# Antibody substitutions against 8-oxo-dGTP diphosphatase

The target is 8-oxo-dGTP diphosphatase from Alphaproteobacteria.

Target sequence: MTPSDNSATHFPVSIKGVIVHDGRVVLLRNERQEWELPGGKLELSESPTACLAREIAEELNISVEIDAVLDSWVYAIAPGINVLIVTYGCRVNGLGGMAISHEHKELATFALHDVAELNMPPGYKASIHAWAARLARETA

Starting antibody Fv, with each chain numbered sequentially: VH: EVQLVQSGAEVKKPGESLKISCKGSGYTFTRRFIGWVRQMPGKGLEWMGFINPKKSKINYAPSFQGQVTISADKSISTAYLQWSSLKASDTAMYYCARLEFTDGNALFDSWGQGTLVTVSS VL: DIQMTQSPSSLSASVGDRVTITCRASQSIRRFLAWYQQKPGKAPKLLIYAASILQSGVPSRFSGSGSGTDFTLTISSLQPEDFATYYCQQSYIFSFTFGQGTKVEIK

Predicted complex (target, then binder):
Amino acid sequence: MTPSDNSATHFPVSIKGVIVHDGRVVLLRNERQEWELPGGKLELSESPTACLAREIAEELNISVEIDAVLDSWVYAIAPGINVLIVTYGCRVNGLGGMAISHEHKELATFALHDVAELNMPPGYKASIHAWAARLARETA
Amino acid sequence: EVQLVQSGAEVKKPGESLKISCKGSGYTFTRRFIGWVRQMPGKGLEWMGFINPKKSKINYAPSFQGQVTISADKSISTAYLQWSSLKASDTAMYYCARLEFTDGNALFDSWGQGTLVTVSS
Amino acid sequence: DIQMTQSPSSLSASVGDRVTITCRASQSIRRFLAWYQQKPGKAPKLLIYAASILQSGVPSRFSGSGSGTDFTLTISSLQPEDFATYYCQQSYIFSFTFGQGTKVEIK
């Protein structure tokens, strides 16, 4: 990698939420035919949890209780296009009232055992399993 | 100081159209949602829907879907609530409110003064 | 749809009294509950969000508690300016259902 200037490295930041209920995770299908966690771009003067609440409201038409940060990493979407992903665990009592936004092709829920085979970045899969494991310990 | 200033009271007949406005100031208009709330005479508060002014994305309460149109013009920091054909049952006070997402909670942290709409024959 | 039921519908109290208003949700809404005050002829004003967090500028005599289905708004020492109608509101499902209101009258 060759440095291009003296400026600090900049990344767009995407805040994502893991919503697991009744052994199923909520996912959205994007324009690249990939599955992704609900969430989106962090805006100026916006806290990460406010961003996540806003994006989930827009995409799913529900509120979620935003809990711990699960992970962060730089995701290379394409050559020269990188995004800092930050994932949070989210809590809900049910998935009723959810509605897909027009920005995504599909809203679906998946059984946790099916997640490994989905066309989805490994970081999202790791976040899903980490949150699901934590929730399972709470109910044990 | 955050302010939401609504258009003045309206007296209309059934079947007429109406568009009322809500102008926001004291904050970056596109960084918050605007919601609309109805209060029928002597009754409580009813949620109608909200708009994200940046994306022009609108979410309606189910009972108001198809009954009203919510819109915004971000160039003049103004949100709108519109009827194509008013009914007498639309007689109510209408508030706009700023929808804020604090600590993951959706809440109405600033309200307009209200617009009284009276629909009578 | 989540129904919010407030109790009582109205009450009368003296300045200095401790006033308690309750709100019950038809299903769990965790802590996604807000309280609003509305004075006659005025727009509602946010008092409390997330069940117990006091909005900036709201006097400390106001407090909220509860989670799940049962919530309480308390005014520790009622003042003359607290004459108003109080509404709870769930913000868990975006029907944003309000309670029917509790009118507080000062004797």
């Amino acid at each position: 990698m060759t440095p291009s200037d003296n400026s600090a490295t900049h990344f767009p930041v995407s805040i994502k939420g893991v919503i697991v209920h009744d052994g199923r995770v909520v996912l959205l299908r994007n324009e690249r035919q990939e599955w992704e966690l609900p969430g989106g771009k962090l805006e100026l003067s916006e806290s990460p949890t406010a961003c996540l609440a806003r994006e989930i409201a827009e995409e799913l038409n529900i509120s979620v209780e935003i809990d711990a940060v699960l992970d962060s990493w730089v995701y290379a979407i394409a050559p020269g296009i990188n995004v800092l992903i930050v994932t949070y665990g989210c809590r809900v009592n049910g998935l009723g009232g959810m509605a897909i936004s027009h920005e995504h092709k599909e809203l679906a829920t998946f059984a946790l055992h099916d997640v490994a085979e989905l066309n989805m970045p490994p970081g999202y899969k790791a976040s899903i399993h980490a949150w699901a494991a934590r929730l399972a310990r709470e109910t044990a | 100081e955050v302010q939401l200033v609504q258009s003045g009271a309206e007296v209309k007949k059934p079947g007429e159209s109406l568009k009322i406005s809500c102008k926001g100031s004291g904050y970056t208009f596109t960084r918050r949602f605007i919601g609309w709330v109805r209060q029928m005479p002597g009754k409580g508060l009813e949620w109608m829907g909200f708009i994200n002014p940046k994306k022009s994305k609108i979410n309606y309460a189910p009972s108001f879907q198809g009954q009203v149109t919510i819109s915004a013009d971000k160039s003049i920091s103004t949100a709108y609530l519109q009827w194509s054909s008013l009914k007498a049952s639309d007689t109510a006070m209408y508030y706009c409110a700023r929808l804020e997402f604090t600590d993951g909670n959706a809440l109405f942290d600033s309200w307009g003064q209200g617009t009284l709409v009276t629909v009578s024959s | 749809d989540i129904q919010m039921t407030q109790s009582p519908s109205s009450l009368s109290a003296s300045v200095g009294d401790r006033v308690t208003i309750t709100c019950r949700a038809s299903q769990s809404i965790r802590r996604f509950l807000a309280w609003y005050q509305q004075k006659p002829g005025k727009a509602p004003k946010l008092l409390i969000y997330a069940a117990s967090i006091l909005q900036s500028g709201v006097p400390s005599r106001f407090s909220g508690s509860g989670s799940g289905t049962d919530f309480t708004l308390t005014i520790s020492s009622l003042q003359p300016e607290d004459f108003a109608t109080y509404y709870c509101q769930q913000s868990y499902i975006f029907s944003f259902t309000f309670g029917q209101g509790t009118k507080v009258e000062i004797k």

All structures here are computed, and so is every judgment that a change strengthens, weakens or preserves binding; nothing is measured.

## CDR-H3 and CDR-H2

Round 1 gives the antibody H:F101M (H: and L: mark its heavy and light chains, while target residues have no prefix), and it is predicted to bind worse than the starting design. The substitution trades a rigid aromatic ring in CDR-H3 for a flexible, still hydrophobic side chain. Neither version can be placed reliably on the target, so contacts cannot explain the decline. The starting sequence remains the working design.

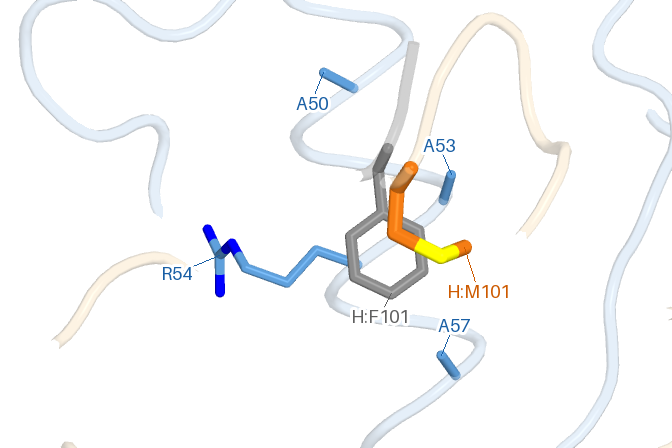
H:F101M near target A50, A53, R54 and A57, with the old side chain in gray, the new one in orange and target residues in blue. These views use one predicted model apiece and draw its polar contacts as dashes; the text follows the consensus of the predictions, so the two can differ.

In round 2, the variant with H:K55Y and H:D103N is a weaker predicted binder than the working design. It removes a positive charge from CDR-H2 and a negative one from CDR-H3. The binding position is again uncertain before and after, and the two effects cannot be separated. Both substitutions are dropped.

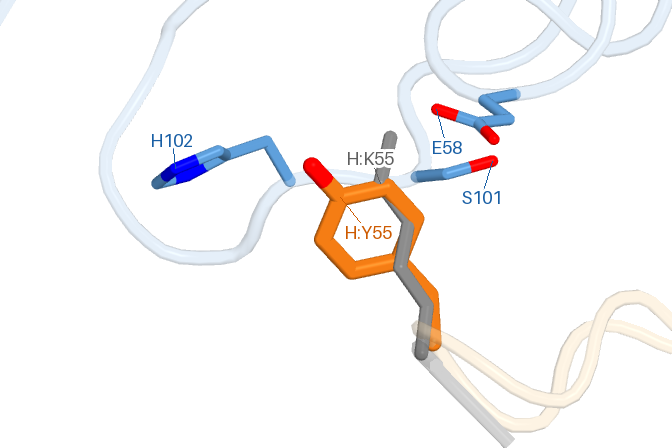
H:K55Y near target E58, S101 and H102, with the old binder laid onto the new pose.

## The light-chain loops

Round 3 pairs L:R30S with L:R31I in CDR-L1, and in the model the variant looks like a far better binder. The antibody now takes up a well-defined position, in which L:S30 hydrogen-bonds to E65 on a target strand and L:I31 makes no consistent contact.

Arginine might seem the natural partner for a glutamate, but a side chain must also fit. Two long, charged residues may have crowded this edge of the site, whereas serine can donate a hydrogen bond at close range. Neither substitution can be credited alone, and both enter the working design.

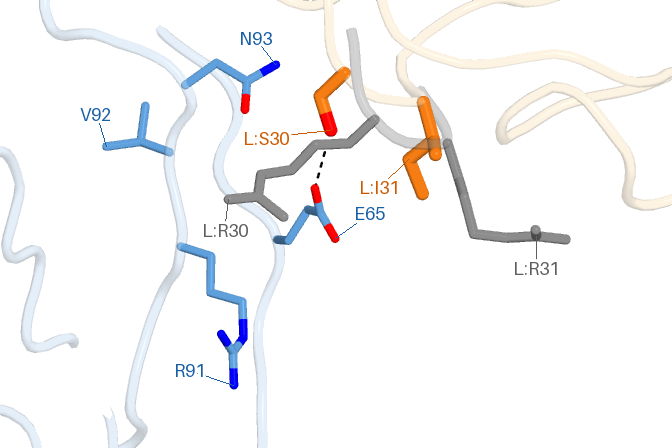
L:R30S and L:R31I beside target E65, R91, V92 and N93.

Round 4 introduces L:Y92F into CDR-L3, which sharply lowers predicted affinity. The tyrosine lies against target S63, shares a backbone-to-backbone hydrogen bond with it, and also hydrogen-bonds to the backbone of G94. With phenylalanine, the complex no longer has a dependable arrangement. Only a hydroxyl group separates the two side chains, so its bond to the G94 loop is probably an important anchor. L:Y92 stays.

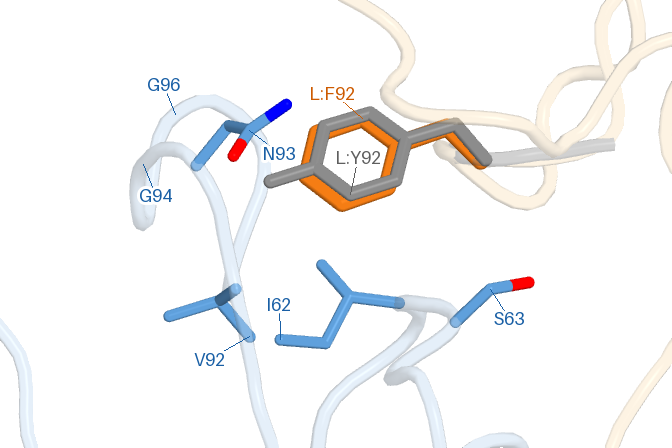
L:Y92F among target I62, S63, N93 and G94.

## The heavy chain along the target helix

Round 5 combines H:N52H with H:G104E, and the computed consequence is a large loss of binding. In the working design, H:N52 of CDR-H2 hydrogen-bonds to E58 on a target helix, while H:G104 of CDR-H3 grazes T49, A53, V64 and I66. The variant cannot be positioned with confidence. Glycine lets a loop approach a surface closely, and a glutamate would push bulk and charge into this mostly nonpolar patch. That is a plausible cause, though the histidine may contribute too. Neither is kept.

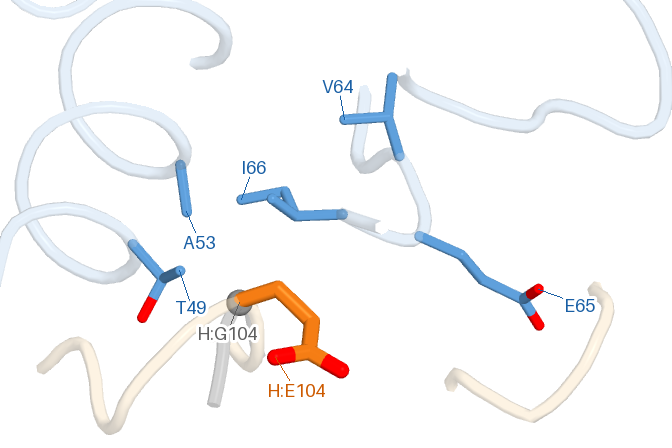
H:G104E facing target T49, A53, V64 and I66.

If the antibody instead receives H:G104E with L:S95P, as in round 6, it is again expected to bind far worse. L:S95 has no regular partner on the target, but proline could distort CDR-L3 a few residues from L:Y92. The glycine's close approach is given up as before, and no reliable complex emerges. Suspicion falls on the glutamate common to both rounds, although it is not tested alone. The working design is unchanged.

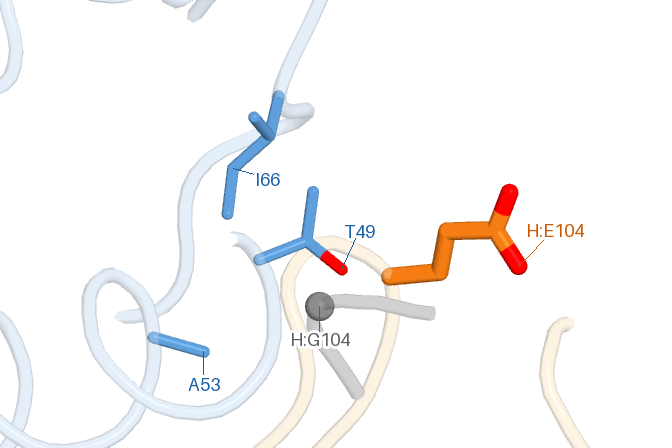
H:G104E near target T49, A53 and I66, with the variant laid onto the earlier design's pose.

In round 7, the variant carrying H:A106S and H:L107K is a stronger predicted binder than the working design. Neither original CDR-H3 residue touches the target consistently. The new serine brushes S63, bringing a small polar group toward a polar partner, while the lysine still has no lasting contact. So light a touch hardly explains the gain, and a change in the loop's shape may be involved. Both substitutions are carried forward.

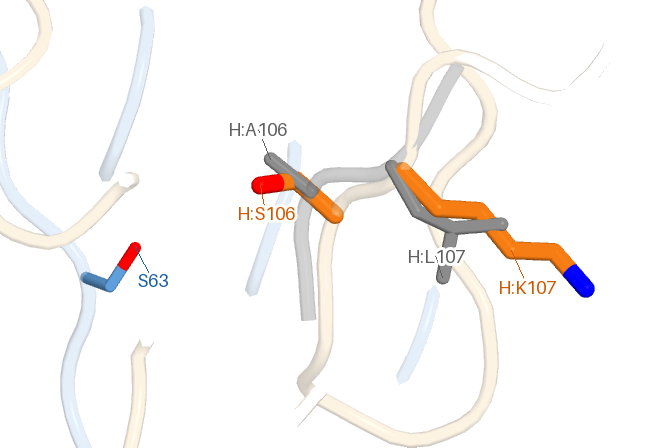
H:A106S and H:L107K, shown with target S63.

Round 8 tries H:N52H with H:S106K, and the modelled variant looks like a worse binder. The lysine turns the light contact with S63 into a hydrogen bond, but the histidine gives up the asparagine's bond to E58 and only skims R54 and E58.

The rest of the interface shifts as well. L:I31 gains contact with E65, and L:Y92 gains contact with I62 and a backbone hydrogen bond to S63. Meanwhile H:K54 loses its salt bridge to E43, L:S28 its hydrogen bond to N93, and L:F94 its contact with I62. The losses apparently outweigh the gains, and the pair is discarded.

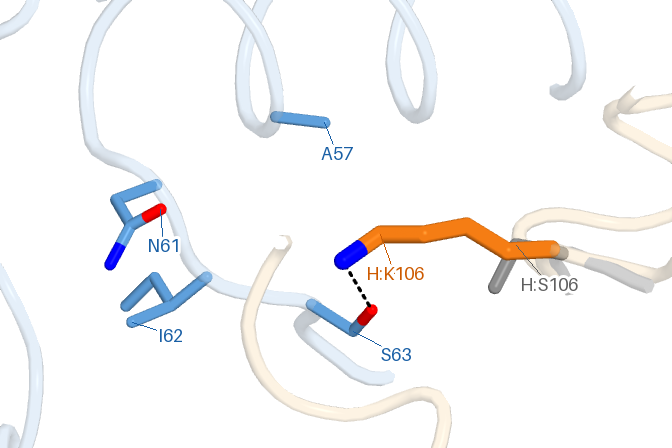
H:S106K beside target A57, N61, I62 and S63.

Introducing H:F33Y and H:D103V in round 9 greatly reduces predicted affinity. H:F33 of CDR-H1 rests against R54 and E58 on the helix, and H:D103 lightly touches T49 and A50. After the change, the antibody has no clear placement. The added hydroxyl may not fit against the helix, or valine's branched side chain may disturb CDR-H3 next to the glycine. This round cannot tell which, and both original residues remain.

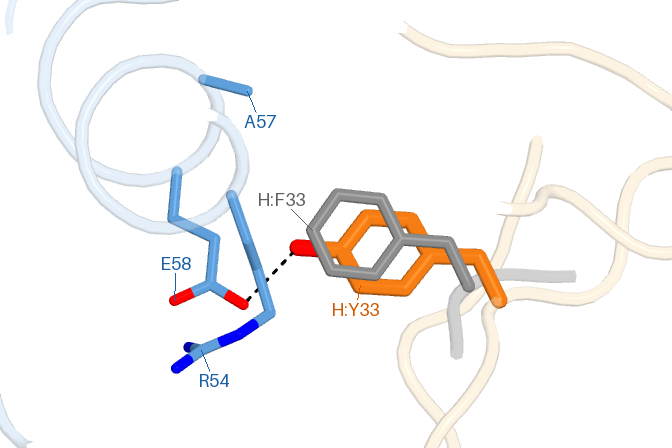
H:F33Y next to target R54, A57 and E58.

## CDR-L3 and the target loop around S63

Round 10 makes the single substitution L:F94M, and the predicted result is a loss of binding. Methionine keeps the same neighbors as phenylalanine, namely A57, N61, I62 and S63, along with the backbone-to-backbone hydrogen bond to N61. The difference therefore probably lies in the quality of the fit. A flat, rigid ring may cover this surface more fully and give up less freedom of movement on binding. L:F94 is retained.

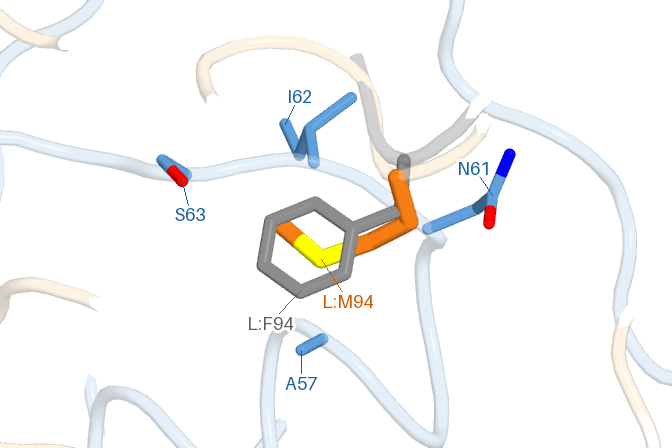
L:F94M against target A57, N61, I62 and S63.

Given L:S91N in round 11, the antibody is expected to bind better. Serine and asparagine make the same hydrogen bond to S63 through their backbone, and the visible changes are in the heavy chain. H:F33 gains contact with A57, and H:K55 with H102. However, H:N52 loses its hydrogen bond to E58, and H:K54 loses its salt bridge to E43 and comes near the similarly charged R54.

The asparagine may subtly adjust how the two chains sit on the target, but these mixed changes do not clearly account for the improvement. L:N91 joins the working design.

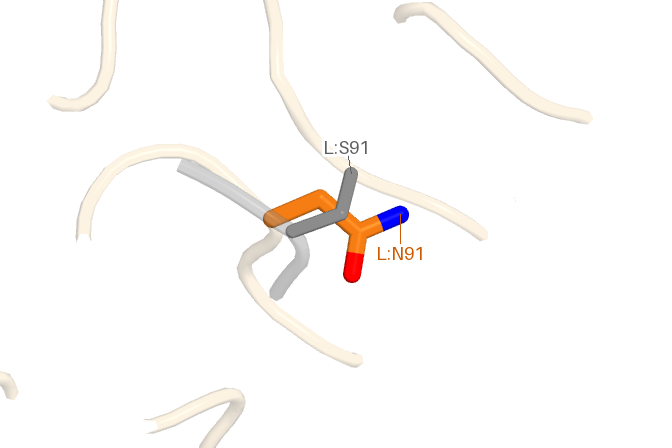
L:S91N, with no target residue close enough to be drawn.

## CDR-H2 and CDR-H1

The H:F50S variant of round 12 is about equivalent to the working design in predicted binding. The CDR-H2 phenylalanine only grazes N61, and serine makes no persistent contact. Unlike the ring of L:F94, this one seems to contribute little. With nothing gained, H:F50 stays.

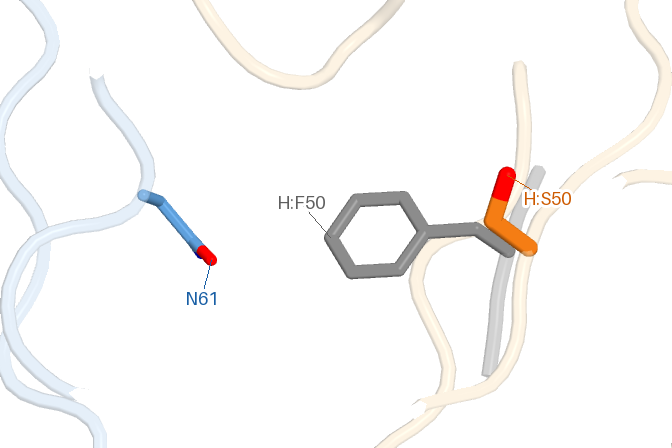
H:F50S near target N61.

Round 13 combines H:R32K with H:N52H, and the computed variant looks like a worse binder. Neither arginine nor lysine at this CDR-H1 position engages the target consistently. The histidine lies against E58 and hydrogen-bonds to it, where the asparagine now makes only light contact, and H:K54 no longer sits close to R54.

Both effects sound favorable, but H:S106 loses the hydrogen bond to S63 that it makes in the working design. A local gain may thus be paid for elsewhere, and an indirect effect of H:R32K cannot be excluded. The pair is dropped.

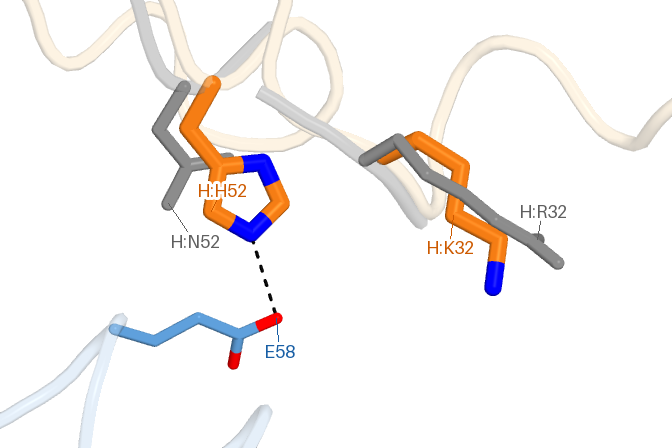
H:N52H and H:R32K, shown with target E58.

Round 14 introduces H:N52H and H:G104E into the current working design, and predicted affinity falls steeply. The antibody adopts a different pose. Position H:52 leaves E58, and its histidine touches and hydrogen-bonds to T139 near the target's C-terminus. The glycine's light contacts with T49, A50, A53, V64 and I66 vanish, and the glutamate finds no stable partner. This again suggests that the original pose cannot accommodate the pair, and neither substitution is kept.

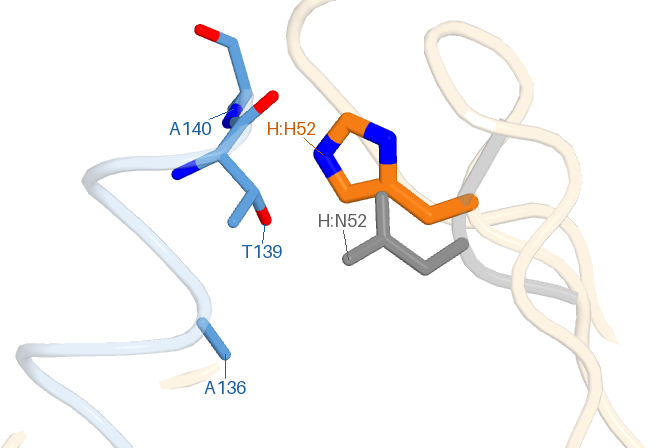
H:N52H near target A136, T139 and A140, with the old binder laid onto the new pose.

## The whole interface

The best design is the one from round 11, carrying L:R30S, L:R31I, L:S91N, H:A106S and H:L107K. It is predicted to bind far better than the starting antibody, with a confidently modelled interface.

Final sequence: VH: EVQLVQSGAEVKKPGESLKISCKGSGYTFTRRFIGWVRQMPGKGLEWMGFINPKKSKINYAPSFQGQVTISADKSISTAYLQWSSLKASDTAMYYCARLEFTDGNSKFDSWGQGTLVTVSS VL: DIQMTQSPSSLSASVGDRVTITCRASQSISIFLAWYQQKPGKAPKLLIYAASILQSGVPSRFSGSGSGTDFTLTISSLQPEDFATYYCQQNYIFSFTFGQGTKVEIK

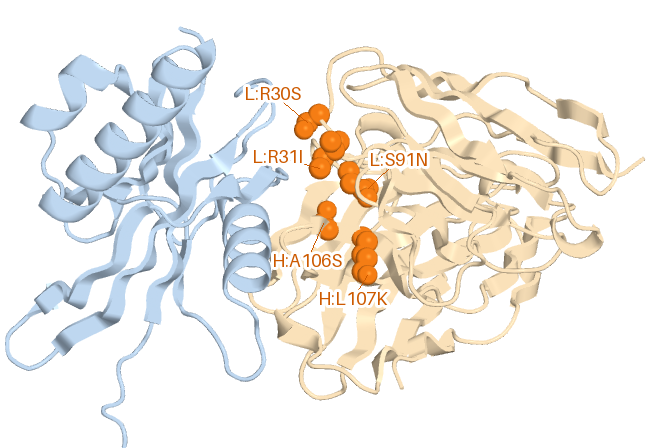
The final complex, with the target in pale blue, the binder in pale orange and side chains that differ from the start as orange spheres.

The predictions favor a binder that grips the target's N61 to E65 stretch with the light chain. CDR-L3 supplies backbone hydrogen bonds from L:N91 and L:Y92 to S63, and from L:F94 to N61. Position L:92 wants tyrosine, probably for its hydroxyl's reach to the N93 and G94 backbone, and L:94 prefers an aromatic ring to methionine. In CDR-L1, L:F32 covers S63 to E65, and the uncharged pair L:S30 and L:I31 suits E65 better than two arginines.

On the heavy chain, the modelled interface sets the rings of H:F33 and H:F101 against the helix from A53 to E58. A small polar residue at H:106 reaches S63, and H:K55 forms a salt bridge with E103. H:F50 appears dispensable.

The predictions argue against removing the L:Y92 hydroxyl or replacing H:F101 or L:F94 with methionine. They also favor keeping glycine at H:104 and asparagine at H:52, since every variant with H:G104E or H:N52H fares worse, though neither is tried alone.